Engineer: The target is a DUF4440 domain-containing protein from Panagrolaimus: MTFSKEEAEKVKKHFHDETMKYFMAKDVKGLTSLYHPDAVLIHQGKWCAYGTDEISKKNEEIVNMTWDFDIKEVSTEATGDGKFVVHKSEFTGKQDPSKKGWFAQIYMKGEDGKYLIVHDIFSM

The starting design is a 94-residue minibinder: SSLAELMKDVYIRDFLKNQFKSEGPNRISVLRAKRFLVEALVAVLEDEDVDEASLEELEELAEEFRSSKDPDEADEIFEEIMDLGEEIIEDLLS

The two are predicted to dock like this:
Amino acid sequence: MTFSKEEAEKVKKHFHDETMKYFMAKDVKGLTSLYHPDAVLIHQGKWCAYGTDEISKKNEEIVNMTWDFDIKEVSTEATGDGKFVVHKSEFTGKQDPSKKGWFAQIYMKGEDGKYLIVHDIFSM
Amino acid sequence: SSLAELMKDVYIRDFLKNQFKSEGPNRISVLRAKRFLVEALVAVLEDEDVDEASLEELEELAEEFRSSKDPDEADEIFEEIMDLGEEIIEDLLS
């Protein structure tokens, strides 16, 4: 039985909802908890943060930014076994349309059945 | 498939343009992140109707990458994996 598109979208929705919740609360530990300990967060062409310690420091900066964007899903797909879900979206600033870019994330299913972000890249 | 195309455009091309250099004090962390990308790429291509011999070669390289104890050797194997993966995906999408 192949992991469905609907199941992949539920995984992506979970991460969207959790990210928004932690961001609105300025909760750095919450945001960082979504990442695998060996994950990477990449600002394309600018910097890379490897592992949760470096990612946490970037999240301290990120939670204090104004992030008021329209987000349009490009794709959310999974491998047949559901081990990996890959998501890409584009974003545009609601108040400043010149602020636009994209992000992509890979979610990996752990042995406990829970997903973590293992790869996160954005461009702006 | 759009997943294979996404893997090529975002993750293979970006890596080959040297976003993930395994140098300096964070080299081990970079190699750990590369392992997730390798695993994801193999899993994506296992779901596709691709040349069986090419996929088997990719899987063998992935095992060599996971078992390598030498960071320089691991980086060389990673680049071979990304090159072969790109070739497989381009053939798939052609």

Where does it sit?

Analyst: All structures and binding outcomes here are computed, with nothing measured. Two binder helices lie across the target's strands. Helix 1 meets target Val86, Trp102, Ala104 and Ile106, while helix 2 covers target Asp38, Phe84, Met108 and Val118. The loop between them passes target Tyr50.

Engineer: Do leucine 3 to glutamate, phenylalanine 36 to tyrosine and leucine 37 to proline weaken the binder?

Analyst: Yes, predicted binding is far weaker. Position 3 loses its hold on target Glu77, Ala78 and Val86, the ring at 36 leaves target His36, and the binder shifts. Proline may also distort helix 2, though the mutations' effects cannot be separated.

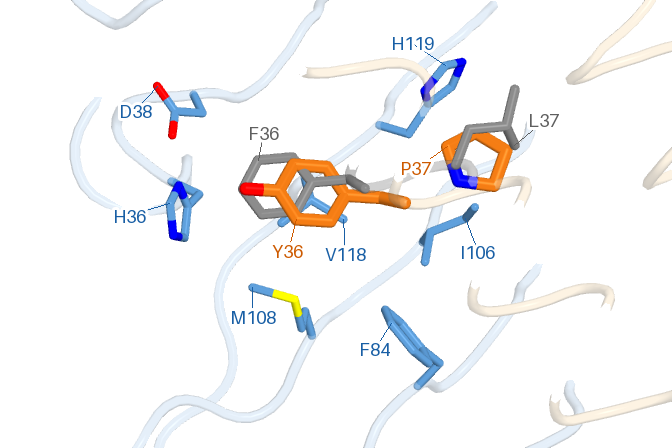
Phenylalanine 36 to tyrosine and leucine 37 to proline near target His36, Met108 and His119, with old side chains gray, new ones orange and target residues blue. Each close-up shows one of several predicted models, with close polar atoms joined by dashes; only those that persist from model to model count as bonds in the text.

Engineer: Which binds more strongly, the start or a variant with tyrosine 11 to phenylalanine, alanine 33 to serine and leucine 37 to serine?

Analyst: The start, by prediction. Position 11 trades target Ala104, Ile106 and Ile121 for His119, and position 33 moves from target Val40 to Tyr50. Polar serines may suit this face of helix 2 poorly.

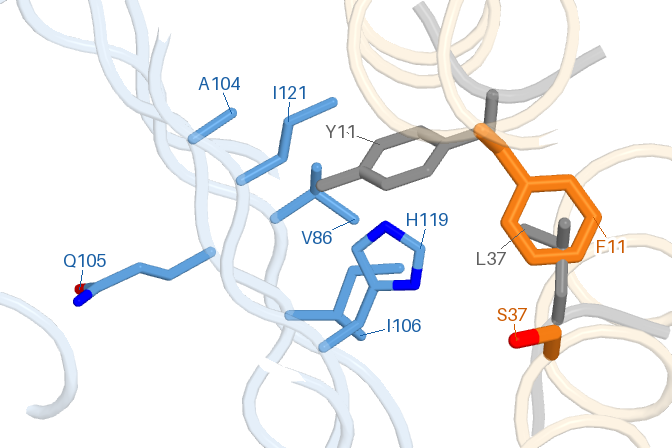
Tyrosine 11 to phenylalanine and leucine 37 to serine near target Ala104, Ile106 and His119.

Engineer: Do aspartate 14 to serine, phenylalanine 36 to glycine and leucine 37 to asparagine improve or worsen binding?

Analyst: They worsen predicted binding. Binder Ser14 and Asn37 hydrogen-bond to target His119, but glycine vacates the target's His36, Asp38, Met108 and Val118 patch, and the binder repositions. The new bonds probably cannot repay the lost packing.

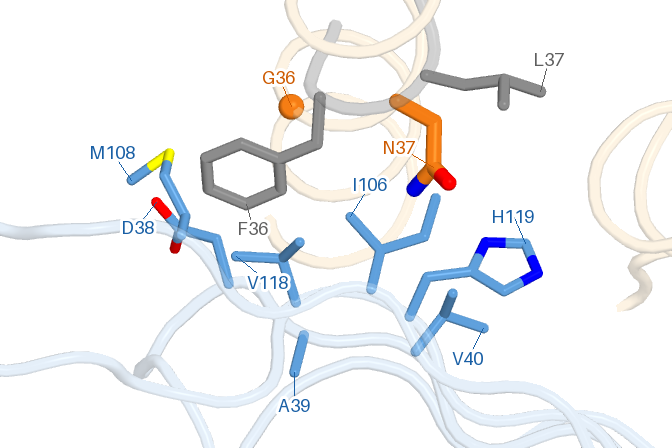
Phenylalanine 36 to glycine and leucine 37 to asparagine near target Met108, Val118 and His119.

Engineer: Is tyrosine 11 to phenylalanine alone worse than the start?

Analyst: No, it is predicted to be better, and becomes the best design so far. This helix 1 ring keeps target Ala104 and Ile106, gives up Ile121, and gains Val86, Gln105 and His119. Without the hydroxyl, it probably settles more easily on this largely nonpolar surface.

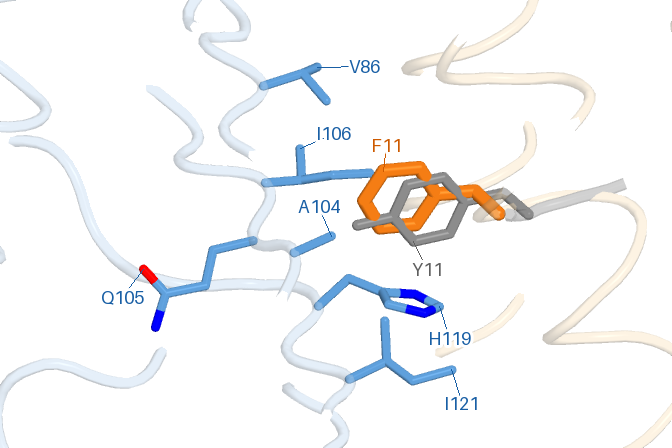
Tyrosine 11 to phenylalanine near target Val86, Ala104 and Ile106.

Engineer: On that design, do methionine 7 to leucine, aspartate 14 to glycine and asparagine 18 to alanine compromise recognition?

Analyst: Yes, modelled recognition suffers. Helix 1 loses hydrogen bonds from Asp14 to target Gln44 and from Asn18 to the backbone of target Gly45, while binder Leu7 finds no lasting contact. A backbone hydrogen bond from binder Ala18 to target Tyr50 apparently does not compensate.

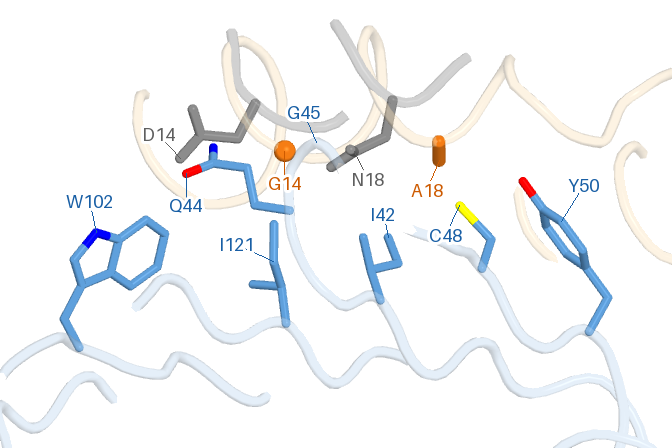
Asparagine 18 to alanine and aspartate 14 to glycine near target Gln44, Gly45 and Tyr50.

Engineer: Might aspartate 14 to glycine, lysine 21 to leucine and arginine 32 to lysine make a weaker binder?

Analyst: A stronger one, in fact, by prediction, and all three carry forward. In the loop, Lys21 has no stable partner, whereas Leu21 lies against target Gly45, Lys46 and Trp47 and pairs backbone to backbone with Cys48. Position 14 gives up target Gln44 and Trp102, and position 32 stays on target Asp38. The loop plausibly helps, but this variant cannot assign credit.

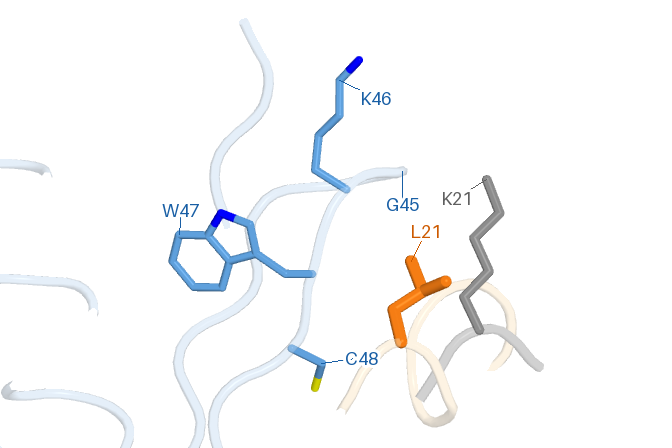
Lysine 21 to leucine near target Gly45, Lys46, Trp47 and Cys48.

Engineer: How does reverting leucine 21 to lysine rank against the best design so far?

Analyst: The leucine version is predicted to bind more strongly, and stays. Lysine loses the packing along target Gly45 to Trp47 and the bond to Cys48. This isolates position 21, where leucine probably holds the loop close enough for the backbones to pair.

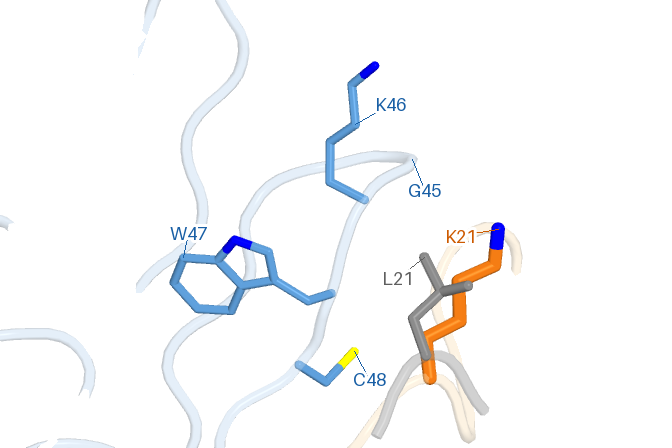
Leucine 21 to lysine near target Trp47 and Cys48.

Engineer: Do serine 2 to arginine, proline 25 to lysine and alanine 40 to glutamate help or hurt?

Analyst: They hurt predicted binding greatly. Binder Lys25 gains a salt bridge to target Glu54, but Arg2 loses the serine's hydrogen bond to target Glu77 and approaches the target's like-charged Lys5. Binder Glu40 hydrogen-bonds to target His119, yet puts a charge against nonpolar Phe84 and Ile106, which is probably costly.

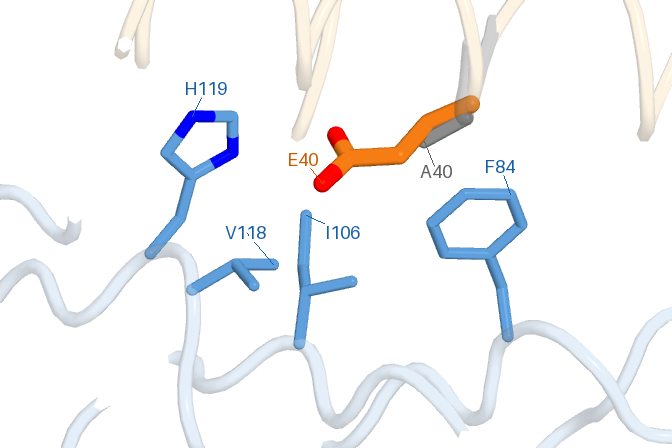
Alanine 40 to glutamate near target Phe84, Ile106 and His119.

Engineer: Is the leucine 3 to isoleucine variant worse?

Analyst: No, it is predicted to be about equivalent, so leucine stays. Both touch target Glu77 and Val86 and make a backbone hydrogen bond to Glu77, suggesting either branched hydrophobic shape fits.

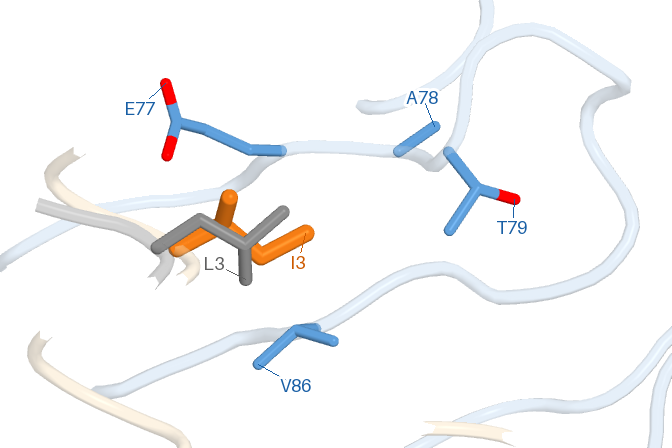
Leucine 3 to isoleucine near target Glu77 and Val86.

Engineer: Do glycine 14 to leucine, leucine 21 to phenylalanine and serine 22 to asparagine compromise recognition?

Analyst: Yes, predicted recognition declines. Binder Leu14 reaches target Trp102, but position 21 loses its grip on target Gly45 to Cys48, and position 22 loses hydrogen bonds to target Cys48 and Glu54. The loop seems to need the proper shape as well as hydrophobicity.

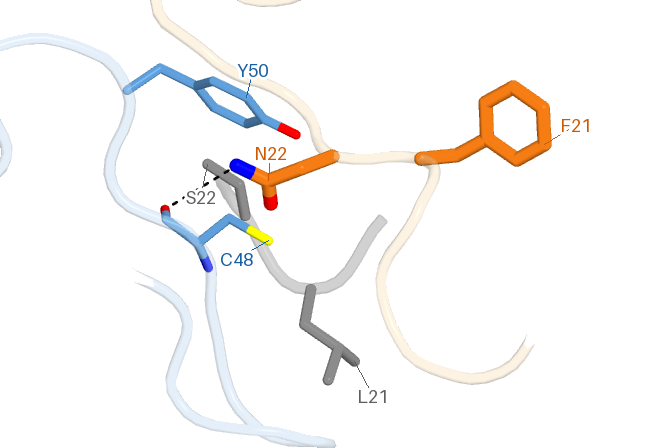
Leucine 21 to phenylalanine and serine 22 to asparagine near target Cys48 and Tyr50, with the old binder overlaid on the new pose.

Engineer: Would glycine 14 to isoleucine, leucine 21 to tryptophan and leucine 37 to asparagine weaken binding?

Analyst: Yes, the computed loss is large. Binder Ile14 gains target Trp102 and Ile121, but Trp21 abandons the leucine's contacts and only grazes target Tyr50, while position 37 lets go of target His119. A bulky ring may not fit where leucine does in the loop.

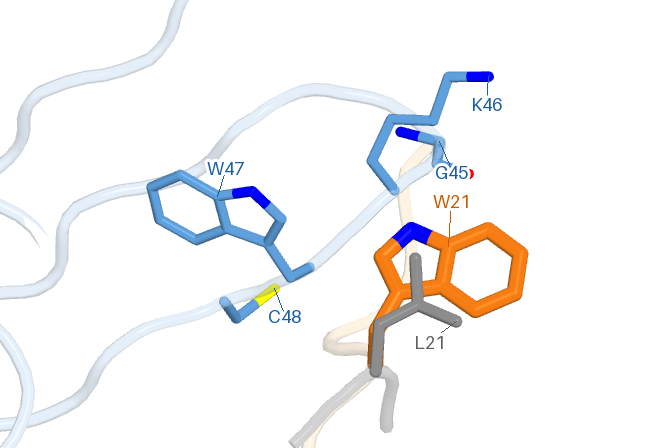
Leucine 21 to tryptophan, with target Gly45, Lys46, Trp47 and Cys48.

Engineer: Rank leucine 3 to glutamine, phenylalanine 15 to tyrosine and lysine 32 to arginine against the best design so far.

Analyst: The variant is expected to bind far more weakly. Position 3 detaches from target Glu77 and Val86, and the ring at 15 swaps target Tyr50 for Ile121. Binder Arg32 forms a salt bridge with target Asp38, apparently too little to offset a more polar helix 1.

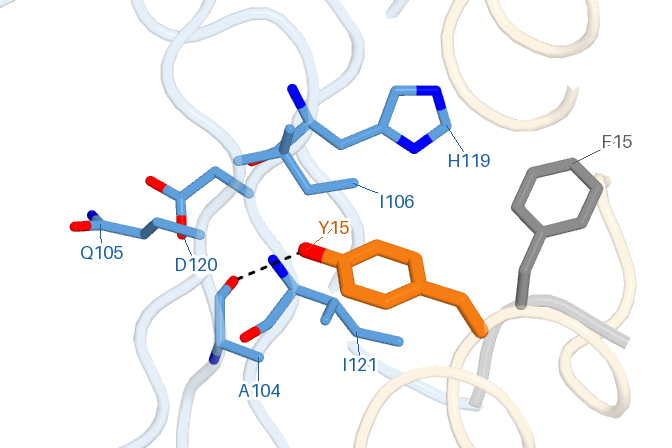
Phenylalanine 15 to tyrosine near target His119 and Ile121, with the old binder overlaid on the new pose.

Engineer: Does phenylalanine 11 to leucine improve or worsen binding?

Analyst: It sharply worsens predicted binding. The ring spans target Val86, Ala104, Gln105, Ile106, His119 and Ile121, while leucine holds none consistently. It probably lacks the reach and flat surface this patch needs.

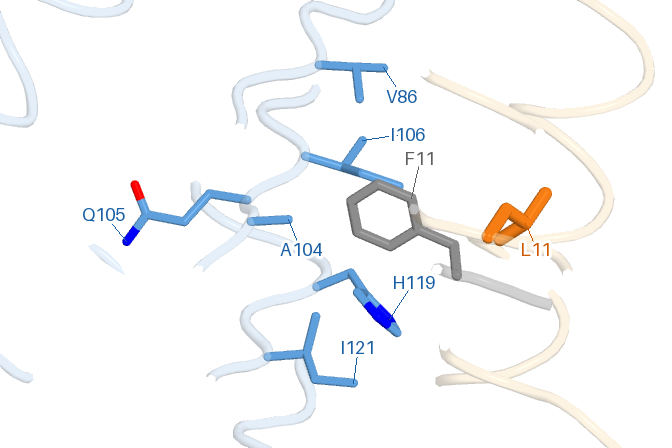
Phenylalanine 11 to leucine near target Ala104, Ile106 and Ile121.

Engineer: Is a variant with methionine 7 to tryptophan, phenylalanine 36 to glutamate and glutamate 39 to glutamine worse?

Analyst: Yes, far worse in the predictions. Positions 7 and 39 keep target Ile106 and Phe84 respectively, but position 36 retains only target Met108. Replacing a ring with an acid near target Asp38 probably sacrifices packing and adds repulsion.

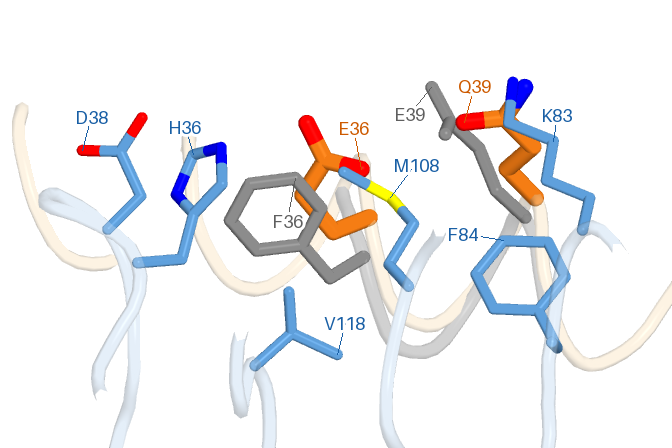
Phenylalanine 36 to glutamate and glutamate 39 to glutamine near target Asp38, Phe84 and Met108.

Engineer: Do leucine 6 to tyrosine, phenylalanine 11 to leucine and proline 25 to alanine impair recognition?

Analyst: Yes, modelled recognition falls steeply. Position 6 loses target Val86, position 11 keeps only target Ile106, and position 25 remains on target Tyr50. Leucine at 11 is damaging alone, so the other mutations are hard to judge.

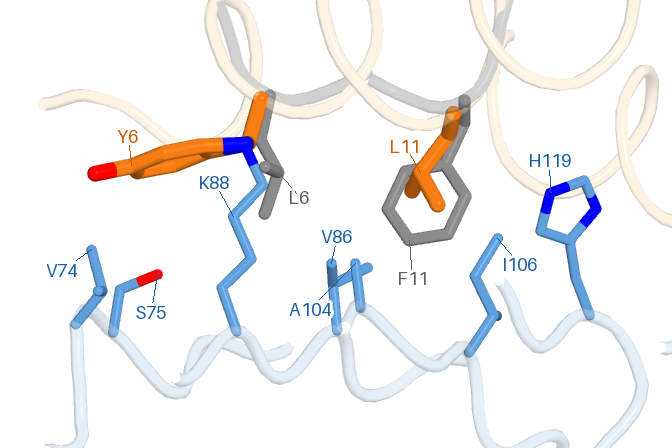
Phenylalanine 11 to leucine and leucine 6 to tyrosine near target Val86, Lys88 and Ile106.

Engineer: Does valine 44 to histidine make a weaker binder?

Analyst: Yes, much weaker by prediction. This helix 2 valine just brushes target Thr79, whereas histidine presses against Ala78, Thr79 and Val86. The binder shifts, and its Leu3 loses target Val86 and the hydrogen bond to Glu77. The extra bulk probably displaces helix 1.

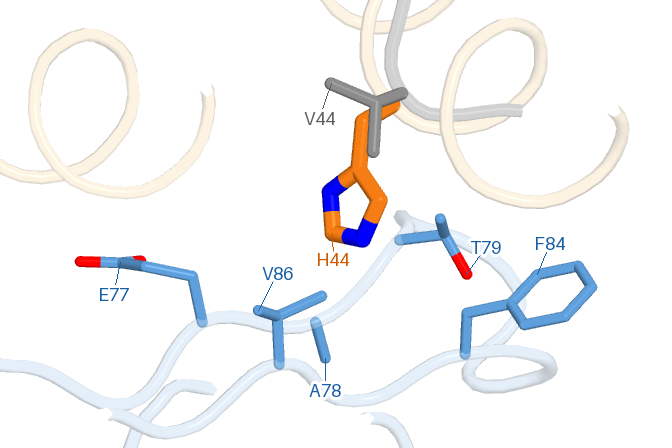
Valine 44 to histidine near target Ala78, Thr79 and Val86.

Engineer: Which design is best overall?

Analyst: The one combining tyrosine 11 to phenylalanine, aspartate 14 to glycine, lysine 21 to leucine and arginine 32 to lysine. It is predicted to bind far better than the start, with a confidently modelled interface: SSLAELMKDVFIRGFLKNQFLSEGPNRISVLKAKRFLVEALVAVLEDEDVDEASLEELEELAEEFRSSKDPDEADEIFEEIMDLGEEIIEDLLS

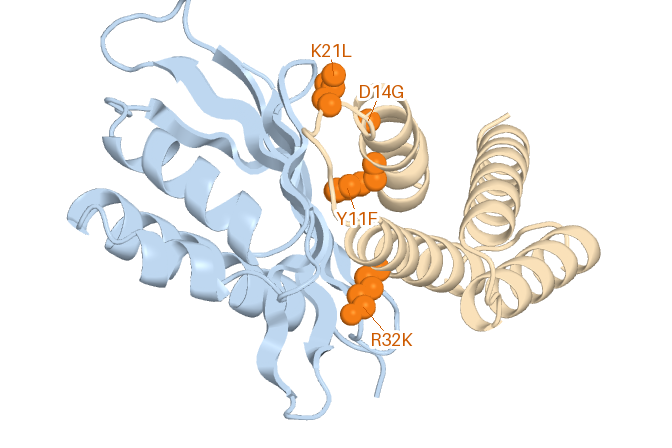
The final complex, with the target pale blue, the binder pale orange and side chains differing from the start as orange spheres.

Engineer: What does this target want from a binder?

Analyst: The predictions most clearly favor phenylalanine at binder position 11, over target Ala104 and Ile106, and leucine at 21, where the loop pairs with target Cys48. Leucine or isoleucine serves at 3.

Less directly, combined mutations favor phenylalanine at 15 and 36, leucine at 37, alanine at 40, and hydrogen bonding from binder Asn18 and Ser22. The separate value of binder Gly14 and Lys32 is unresolved.

The predictions disfavor leucine at 11, lysine at 21 and histidine at 44, and probably large rings at 21 and acids at 36 or 40. They favor preserving close hydrophobic packing over trading it for a new salt bridge or hydrogen bond.